# Fitting a helical minibinder to a DUF86 domain-containing protein

A protein surface that mixes oily and charged side chains poses an awkward chemical problem. A binder has to cover the nonpolar patches without stripping water from polar groups that get nothing in return. The target here, a DUF86 domain-containing protein from Cyanophyceae, presented such a site: helices bearing leucines, a valine and a proline among arginines, glutamines and glutamates.

Target sequence: MTHLDREIILRKLQVMLRNLGLLQRHSRASEQEFLENVEQQLIVERLLHLIIEAAIDINNHLLVSNSQPPSDTYFNSFIQVGRLGILPAELAQRLAPSAGLRNRLVHEYDDLNLVLVYQAIKFALAQYPQYVEAIQAHLAQK

Starting binder sequence: SEQEKEKKHLRDFIRLLKGFIKIVEQIISDIDDDEEGGRENKKGFRRVKKVLEDQLEETKKELAQ

Here is the predicted structure of the unmutated complex.
């Protein structure tokens, strides 16, 4: 992996981490408070979108850097990075459904289930730091 | 020179790692141990911090060569 590839991925991880930090601040609301607070809903939706999109961008960059084509779906981008051994396979499988949420946040705005968005806060805070850890460990390799 | 380009890359990488570590430290400080999932979330971010610190130290050693 080139120095340029490492720098690009590291900068995307920084974006992801900043948004995880902001998401953590919004995790203190109860479900009822979240469902009653439209501004918080919009903020959380945007943060989740940016976190998942950064991960997909990193996945495809890693695939291309490893002489693979970009994935044909966002879901498979996680699976294929797991097959490369960069992500633990179980983590890749847990994160791949994030592609469905990202697609709904972008494309199916009026069908969005706010309870699922609220639950995604806890999922992201539990799982995406593990993603960051795995990618950073990969960048540390020669 | 190639050696000077390599040292510049290492210094730039050190700067990025230090900035990354500061972000993680702020996240950890914002988490309350007593909130739901707080201790587990702190653990996750602390593991990220550890990996970054190890990379920072290795990069500093490489630059000093």
């Amino acid at each position: 992996m080139t120095h340029l590839d490492r720098e690009i991925i590291l900068r995307k991880l920084q974006v992801m981490l900043r948004n995880l930090g902001l998401l953590q601040r919004h995790s203190r609301a109860s479900e009822q408070e979240f469902l009653e607070n439209v501004e918080q809903q919009l903020i959380v939706e945007r943060l989740l979108h940016l976190i998942i999109e950064a991960a997909i961008d990193i996945n495809n960059h890693l695939l291309v850097s490893n002489s693979q084509p970009p994935s044909d779906t966002y879901f498979n981008s996680f699976i294929q990075v797991g097959r490369l051994g960069i992500l633990p396979a179980e983590l890749a499988q847990r994160l791949a459904p994030s592609a469905g949420l990202r697609n709904r946040l972008v494309h199916e705005y009026d069908d969005l289930n706010l309870v699922l968005v609220y639950q995604a806060i806890k999922f992201a805070l539990a799982q995406y730091p593990q993603y960051v850890e795995a990618i950073q460990a990969h960048l540390a390799q020669k | 020179s190639e050696q000077e380009k390599e040292k510049k890359h290492l210094r730039d990488f050190i700067r990025l790692l230090k900035g990354f570590i500061k972000i993680v430290e702020q996240i950890i400080s914002d988490i309350d141990d007593d909130e739901e999932g707080g201790r587990e979330n702190k653990k996750g971010f602390r593991r990220v911090k550890k990996v970054l610190e190890d990379q920072l130290e290795e990069t500093k050693k490489e630059l000093a060569q």

All structures and outcomes here were computed, and none was measured in a laboratory.

The 65-residue binder met the target with two helices and the loop between them. Each round made one or two mutations in the best design so far, called the incumbent, and the variant replaced it only by ranking clearly higher. Mutations always refer to the binder.

## The loop and the first helix

Round 1 shortened an acidic loop residue with E35D, and the prediction was essentially unchanged. The glutamate had formed a hydrogen bond to target Q24 and a salt bridge with target R28. Aspartate, one methylene shorter, kept only the salt bridge, suggesting that the hydrogen bond was dispensable. The starting design remained the incumbent.

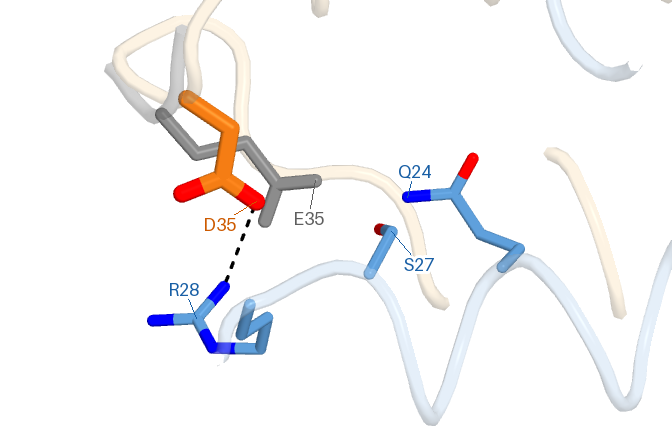
E35D is shown with the old side chain in gray, the new one in orange, and target Q24, S27 and R28 in blue. The close-ups each come from a single predicted structure, whose polar contacts are dashed; some don't hold up in repeat predictions, and the text doesn't count them.

In round 2, I23Q on the first helix improved the modelled interface and was carried forward. Isoleucine had rested against target L17 and R18. Glutamine kept the L17 contact and added a hydrogen bond to the backbone of target Q14. Its methylenes can lie against a leucine while its amide reaches a polar partner, which may explain the gain.

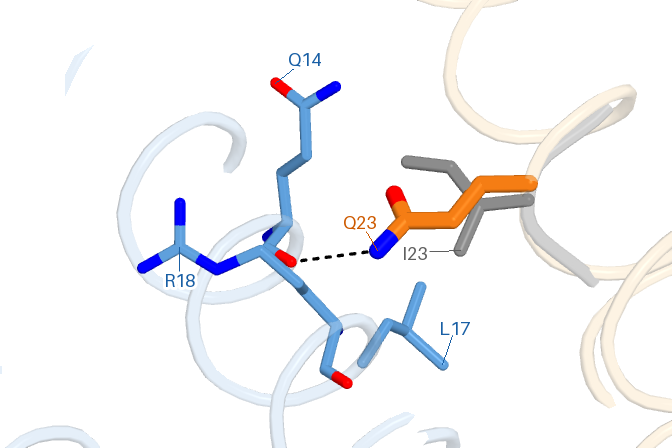
I23Q is shown with target Q14, L17 and R18.

## The second helix

Round 3 tried V51M on the second helix, and predicted affinity decreased sharply. Valine had sat against target Q136 and A137, and the longer methionine also reached target E133. Elsewhere, binder V48 lost touch with target P129, binder Q23 left target L17, and binder N41 lost its hydrogen bond to target Q24. The extra length may have disturbed how the binder was seated, so valine stayed.

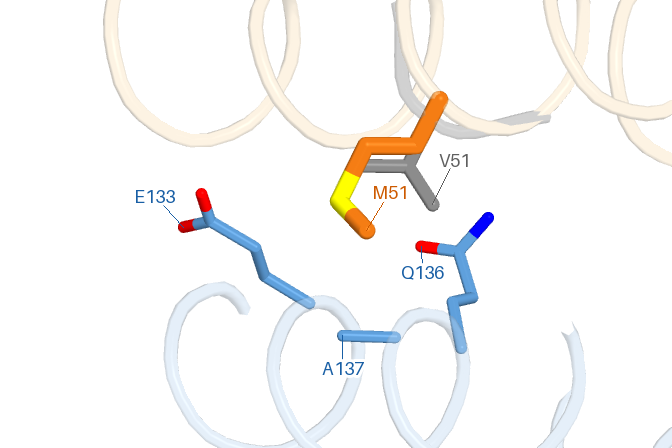
V51M appears beside target E133, Q136 and A137.

R47V, one helical turn away, came out far behind in the prediction for round 4 and was dropped. Arginine had lain along target E133 and formed a salt bridge with it. Valine has neither the reach nor the charge for that pairing. Its position could not be modelled reliably, however, so the missing salt bridge is only a plausible explanation.

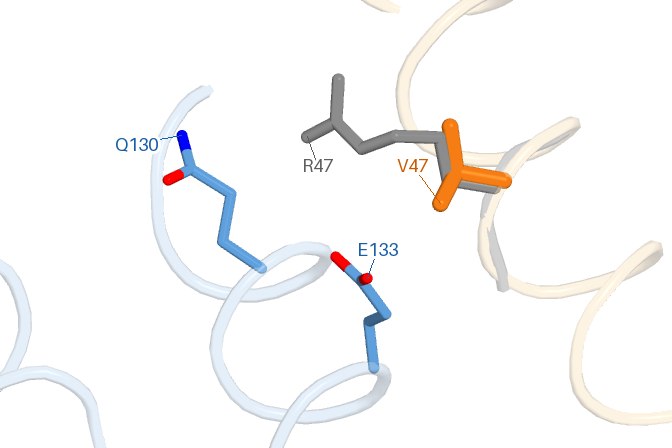
R47V is drawn with target Q130 and E133.

## Charged neighbours of the loop and first helix

Round 5 reversed a loop charge with E35K, and the modelled interface deteriorated. Where glutamate had bonded to target Q24 and R28, lysine only grazed R28, and binder Q23 also lost its hydrogen bond to the target backbone. Since aspartate had been tolerated, placing a positive charge beside an arginine was a likely source of trouble. E35 was retained.

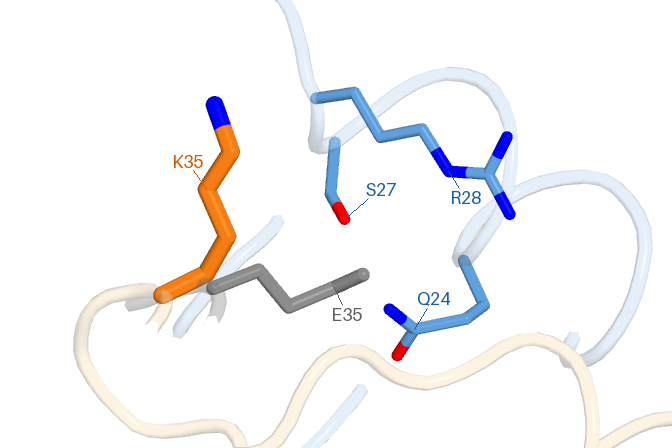
E35K is shown near target Q24, S27 and R28.

With F13E on the first helix in round 6, predicted affinity increased greatly. Phenylalanine had leaned on target L10. Glutamate preserved that contact and added a salt bridge with target R6, apparently suiting a spot where a leucine adjoins a positive charge. The variant became the incumbent even though binder Q23 and N41 lost their hydrogen bonds to the target and binder F45 no longer met target L17.

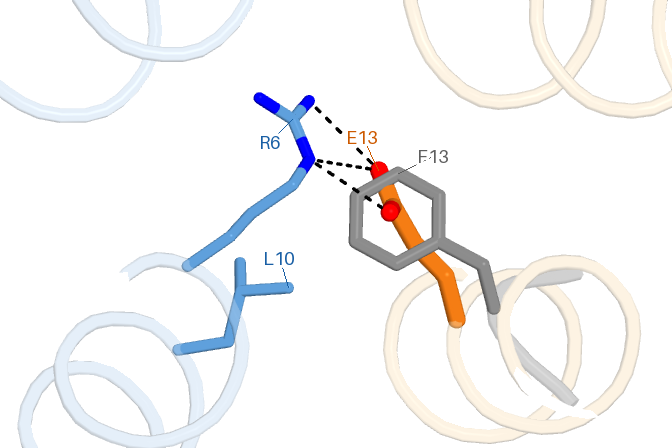
F13E appears with target R6 and L10.

Round 7 placed H9S a turn earlier, and the variant finished level in the prediction. Histidine had touched target H3. Serine did too and added a hydrogen bond, while binder E6 lost its own to the same histidine. One bond may simply have replaced the other, and the incumbent stood.

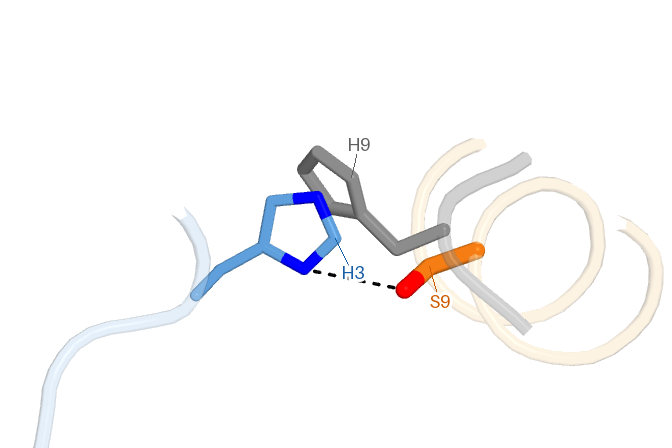
H9S is drawn beside target H3.

## The second helix opposite target Q136

Round 8 combined V51Y/Q55S, and the modelled interface deteriorated badly. Tyrosine kept valine's contacts with target E133 and Q136 and extended to A137. Serine gave up glutamine's contact with target A140 and found no lasting partner. Either the bulky ring or the shortened side chain could have been responsible, and neither was kept.

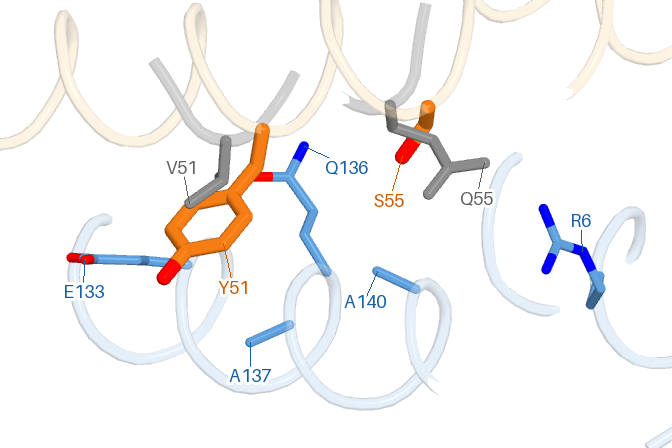
V51Y/Q55S is shown with target R6, E133, Q136, A137 and A140.

V51L followed in round 9 and came out behind in the prediction. Valine had touched both target E133 and Q136, whereas leucine met only E133. As both side chains are nonpolar, shape was probably the issue: the compact valine, branched close to the backbone, seemed to fit where leucine and methionine did not. It stayed in place.

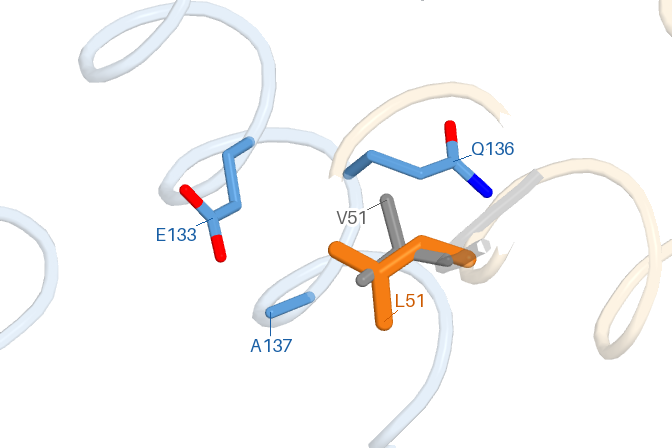
V51L appears with target E133, Q136 and A137.

## The leucine patch and its borders

Round 10 changed both helices with F20M/L52F, and predicted affinity increased. Methionine retained the old phenylalanine's contacts with target L10, L13, Q14 and L17. At binder position 52, leucine had reached only target Q136, but the new ring also covered target L13, L17 and V132. Nearby, binder Q55 traded its contact with target A140 for a hydrogen bond to Q136.

A flexible methionine may have left room for the ring to bury more nonpolar surface, although neither mutation was tested alone. Both joined the incumbent.

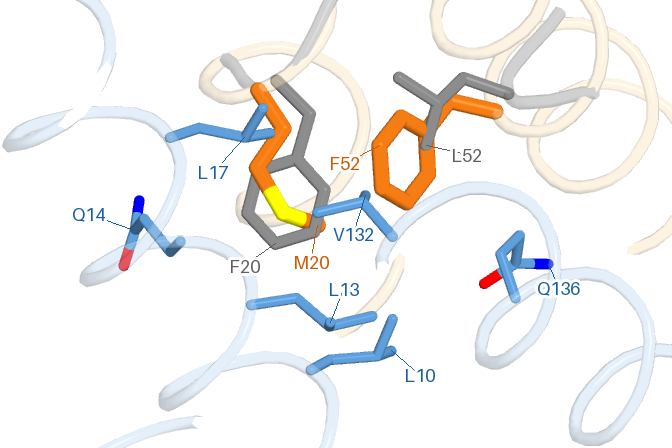
F20M/L52F is drawn among target L10, L13, Q14, L17, V132 and Q136.

In round 11, Q23I/Q55K left the modelled interface about as good as before and was not adopted. Binder Q23 by now only brushed target L17 and R18, and isoleucine restored fuller contact with them. Lysine lost the hydrogen bond to target Q136, touched A140 and brought its positive charge near target R6. The effects may have cancelled, or Q23 may have mattered less once its hydrogen bond to the target backbone was gone.

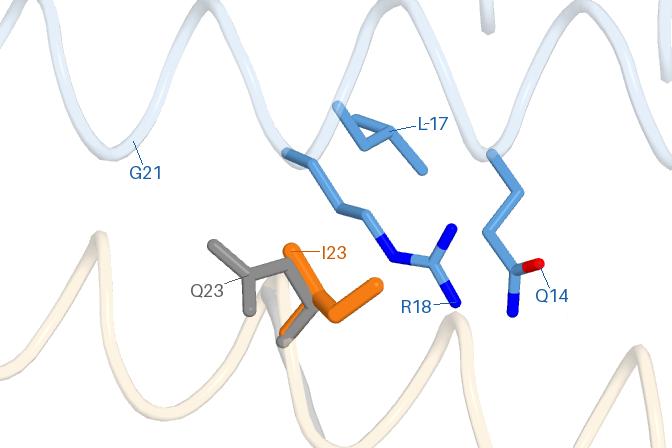
Q23I is shown with target Q14, L17, R18 and G21.

Round 12 added a hydroxyl to a second-helix ring with F45Y, and predicted affinity held steady. Phenylalanine had contacted target L20 and P129, while tyrosine kept only P129. Binder V48 also shifted from target V132 to E133. These rearrangements brought no evident benefit, and F45 remained.

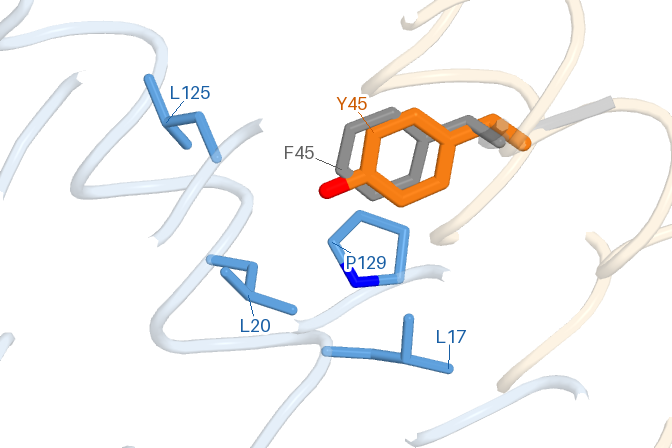
F45Y appears with target L17, L20, L125 and P129.

## The polar rim

Q55S was tested alone in round 13 and made no appreciable difference to the prediction, leaving the incumbent in place. Serine kept the hydrogen bond to target Q136 without lying against it as glutamine had. This tolerance pointed toward V51Y as the problem in round 8, with the caveat that the incumbent had changed in between.

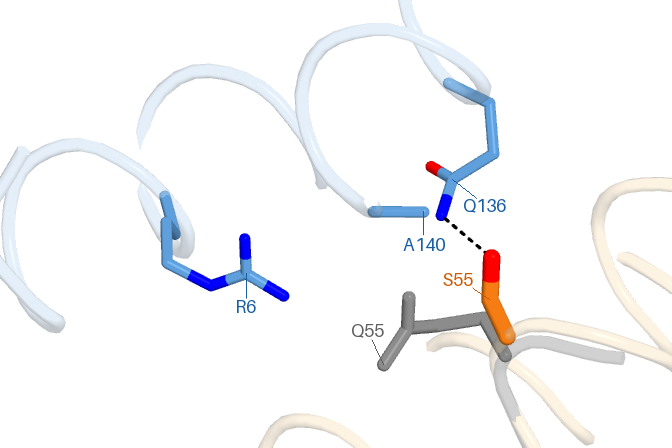
Q55S is drawn with target R6, Q136 and A140.

Round 14 introduced an acid on the first helix with H9E, which roughly tied with the incumbent in the prediction and was set aside. Glutamate rested against target H3 as histidine had, while binder E6 lost its contacts there. With histidine, serine and glutamate all faring alike, binder position 9 seemed undemanding.

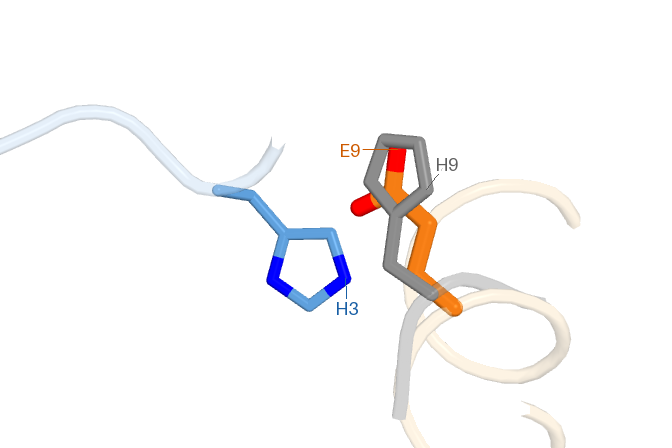
H9E is shown next to target H3.

E6S, near the binder's amino terminus, left predicted affinity about the same in round 15. Glutamate had touched and hydrogen-bonded to target H3, whereas serine made no persistent contact with the target. The incumbent kept E6, though its bond apparently contributed little.

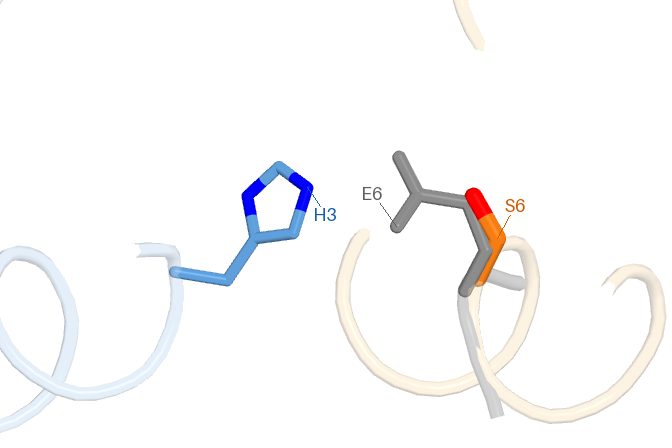
E6S appears alongside target H3.

In round 16, Q55D neither improved nor weakened the modelled interface noticeably. Aspartate kept glutamine's interactions with target Q136, touched A140 and formed a salt bridge with target R6. Meanwhile, binder E35 lost its salt bridge with target R28, and binder F45 left target L20. Those losses may have offset the gains, or R6, already paired with binder E13, may have had little more to offer. Q55 stayed.

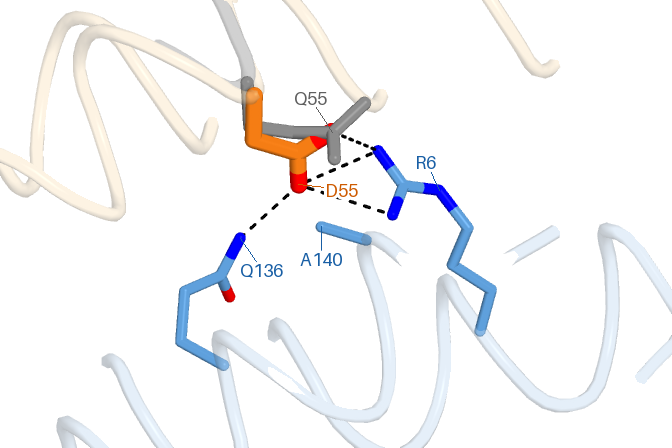
Q55D is shown with target R6, Q136 and A140.

Round 17 removed two loop charges with E35A/E36S, and the prediction hardly moved. Alanine lost the bonds to target Q24 and R28, and serine only skimmed target K122, where glutamate had rested. The pair was not kept, but it suggested that E35K had suffered more from adding a positive charge than from losing a salt bridge.

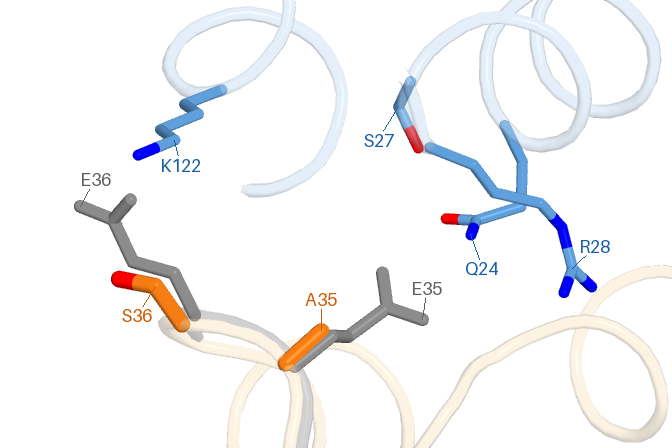
E35A/E36S is drawn with target Q24, S27, R28 and K122.

## The flanks of the two helices

Round 18 paired L16Q/V51Y, and predicted affinity decreased. On the first helix, leucine had contacted target R11, while glutamine met target L10 instead. Tyrosine again added target A137 to valine's contacts, but binder F52 lost target L13 and V132. The result matched the earlier trouble with larger residues at position 51, although L16Q could have shared the blame. Both mutations were discarded.

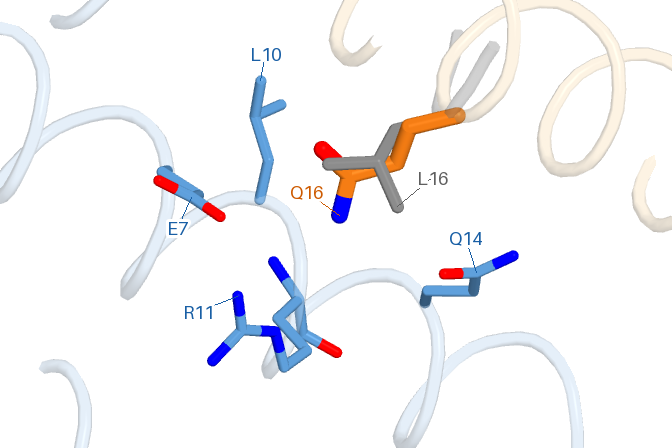
L16Q appears with target E7, L10, R11 and Q14.

## The whole interface

The best design overall was the one from round 10, carrying F13E/F20M/I23Q/L52F. It came out far ahead of the start in the prediction, and its interface was modelled with confidence.

Final binder sequence: SEQEKEKKHLRDEIRLLKGMIKQVEQIISDIDDDEEGGRENKKGFRRVKKVFEDQLEETKKELAQ

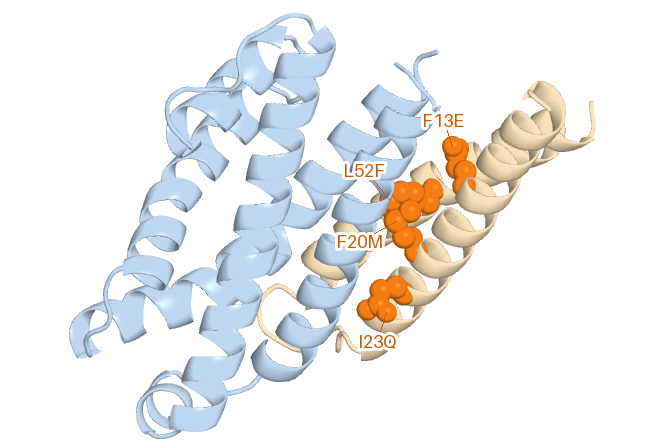
The final complex is shown with the target in pale blue, the binder in pale orange, and the side chains that differ from the start as orange spheres.

For this target, the predictions favored a nonpolar centre flanked by well-placed opposite charges. Binder M20 and F52, supported only as a pair, covered the patch formed by target L10, L13, L17 and V132. Glutamate at binder position 13, facing target R6, gave the largest predicted gain, and arginine at position 47, facing target E133, was strongly preferred to valine. Position 51 did best with a compact valine. Glutamine at position 23 helped when it could reach the target backbone, but its later value was uncertain.

Binder positions 6, 9 and 55 accepted other polar side chains, position 45 took either aromatic ring tried, and the loop tolerated small neutral residues at 35 and 36. The predictions argued against enlarging position 51, giving up the arginine at 47, or putting a positive charge at 35 beside target R28.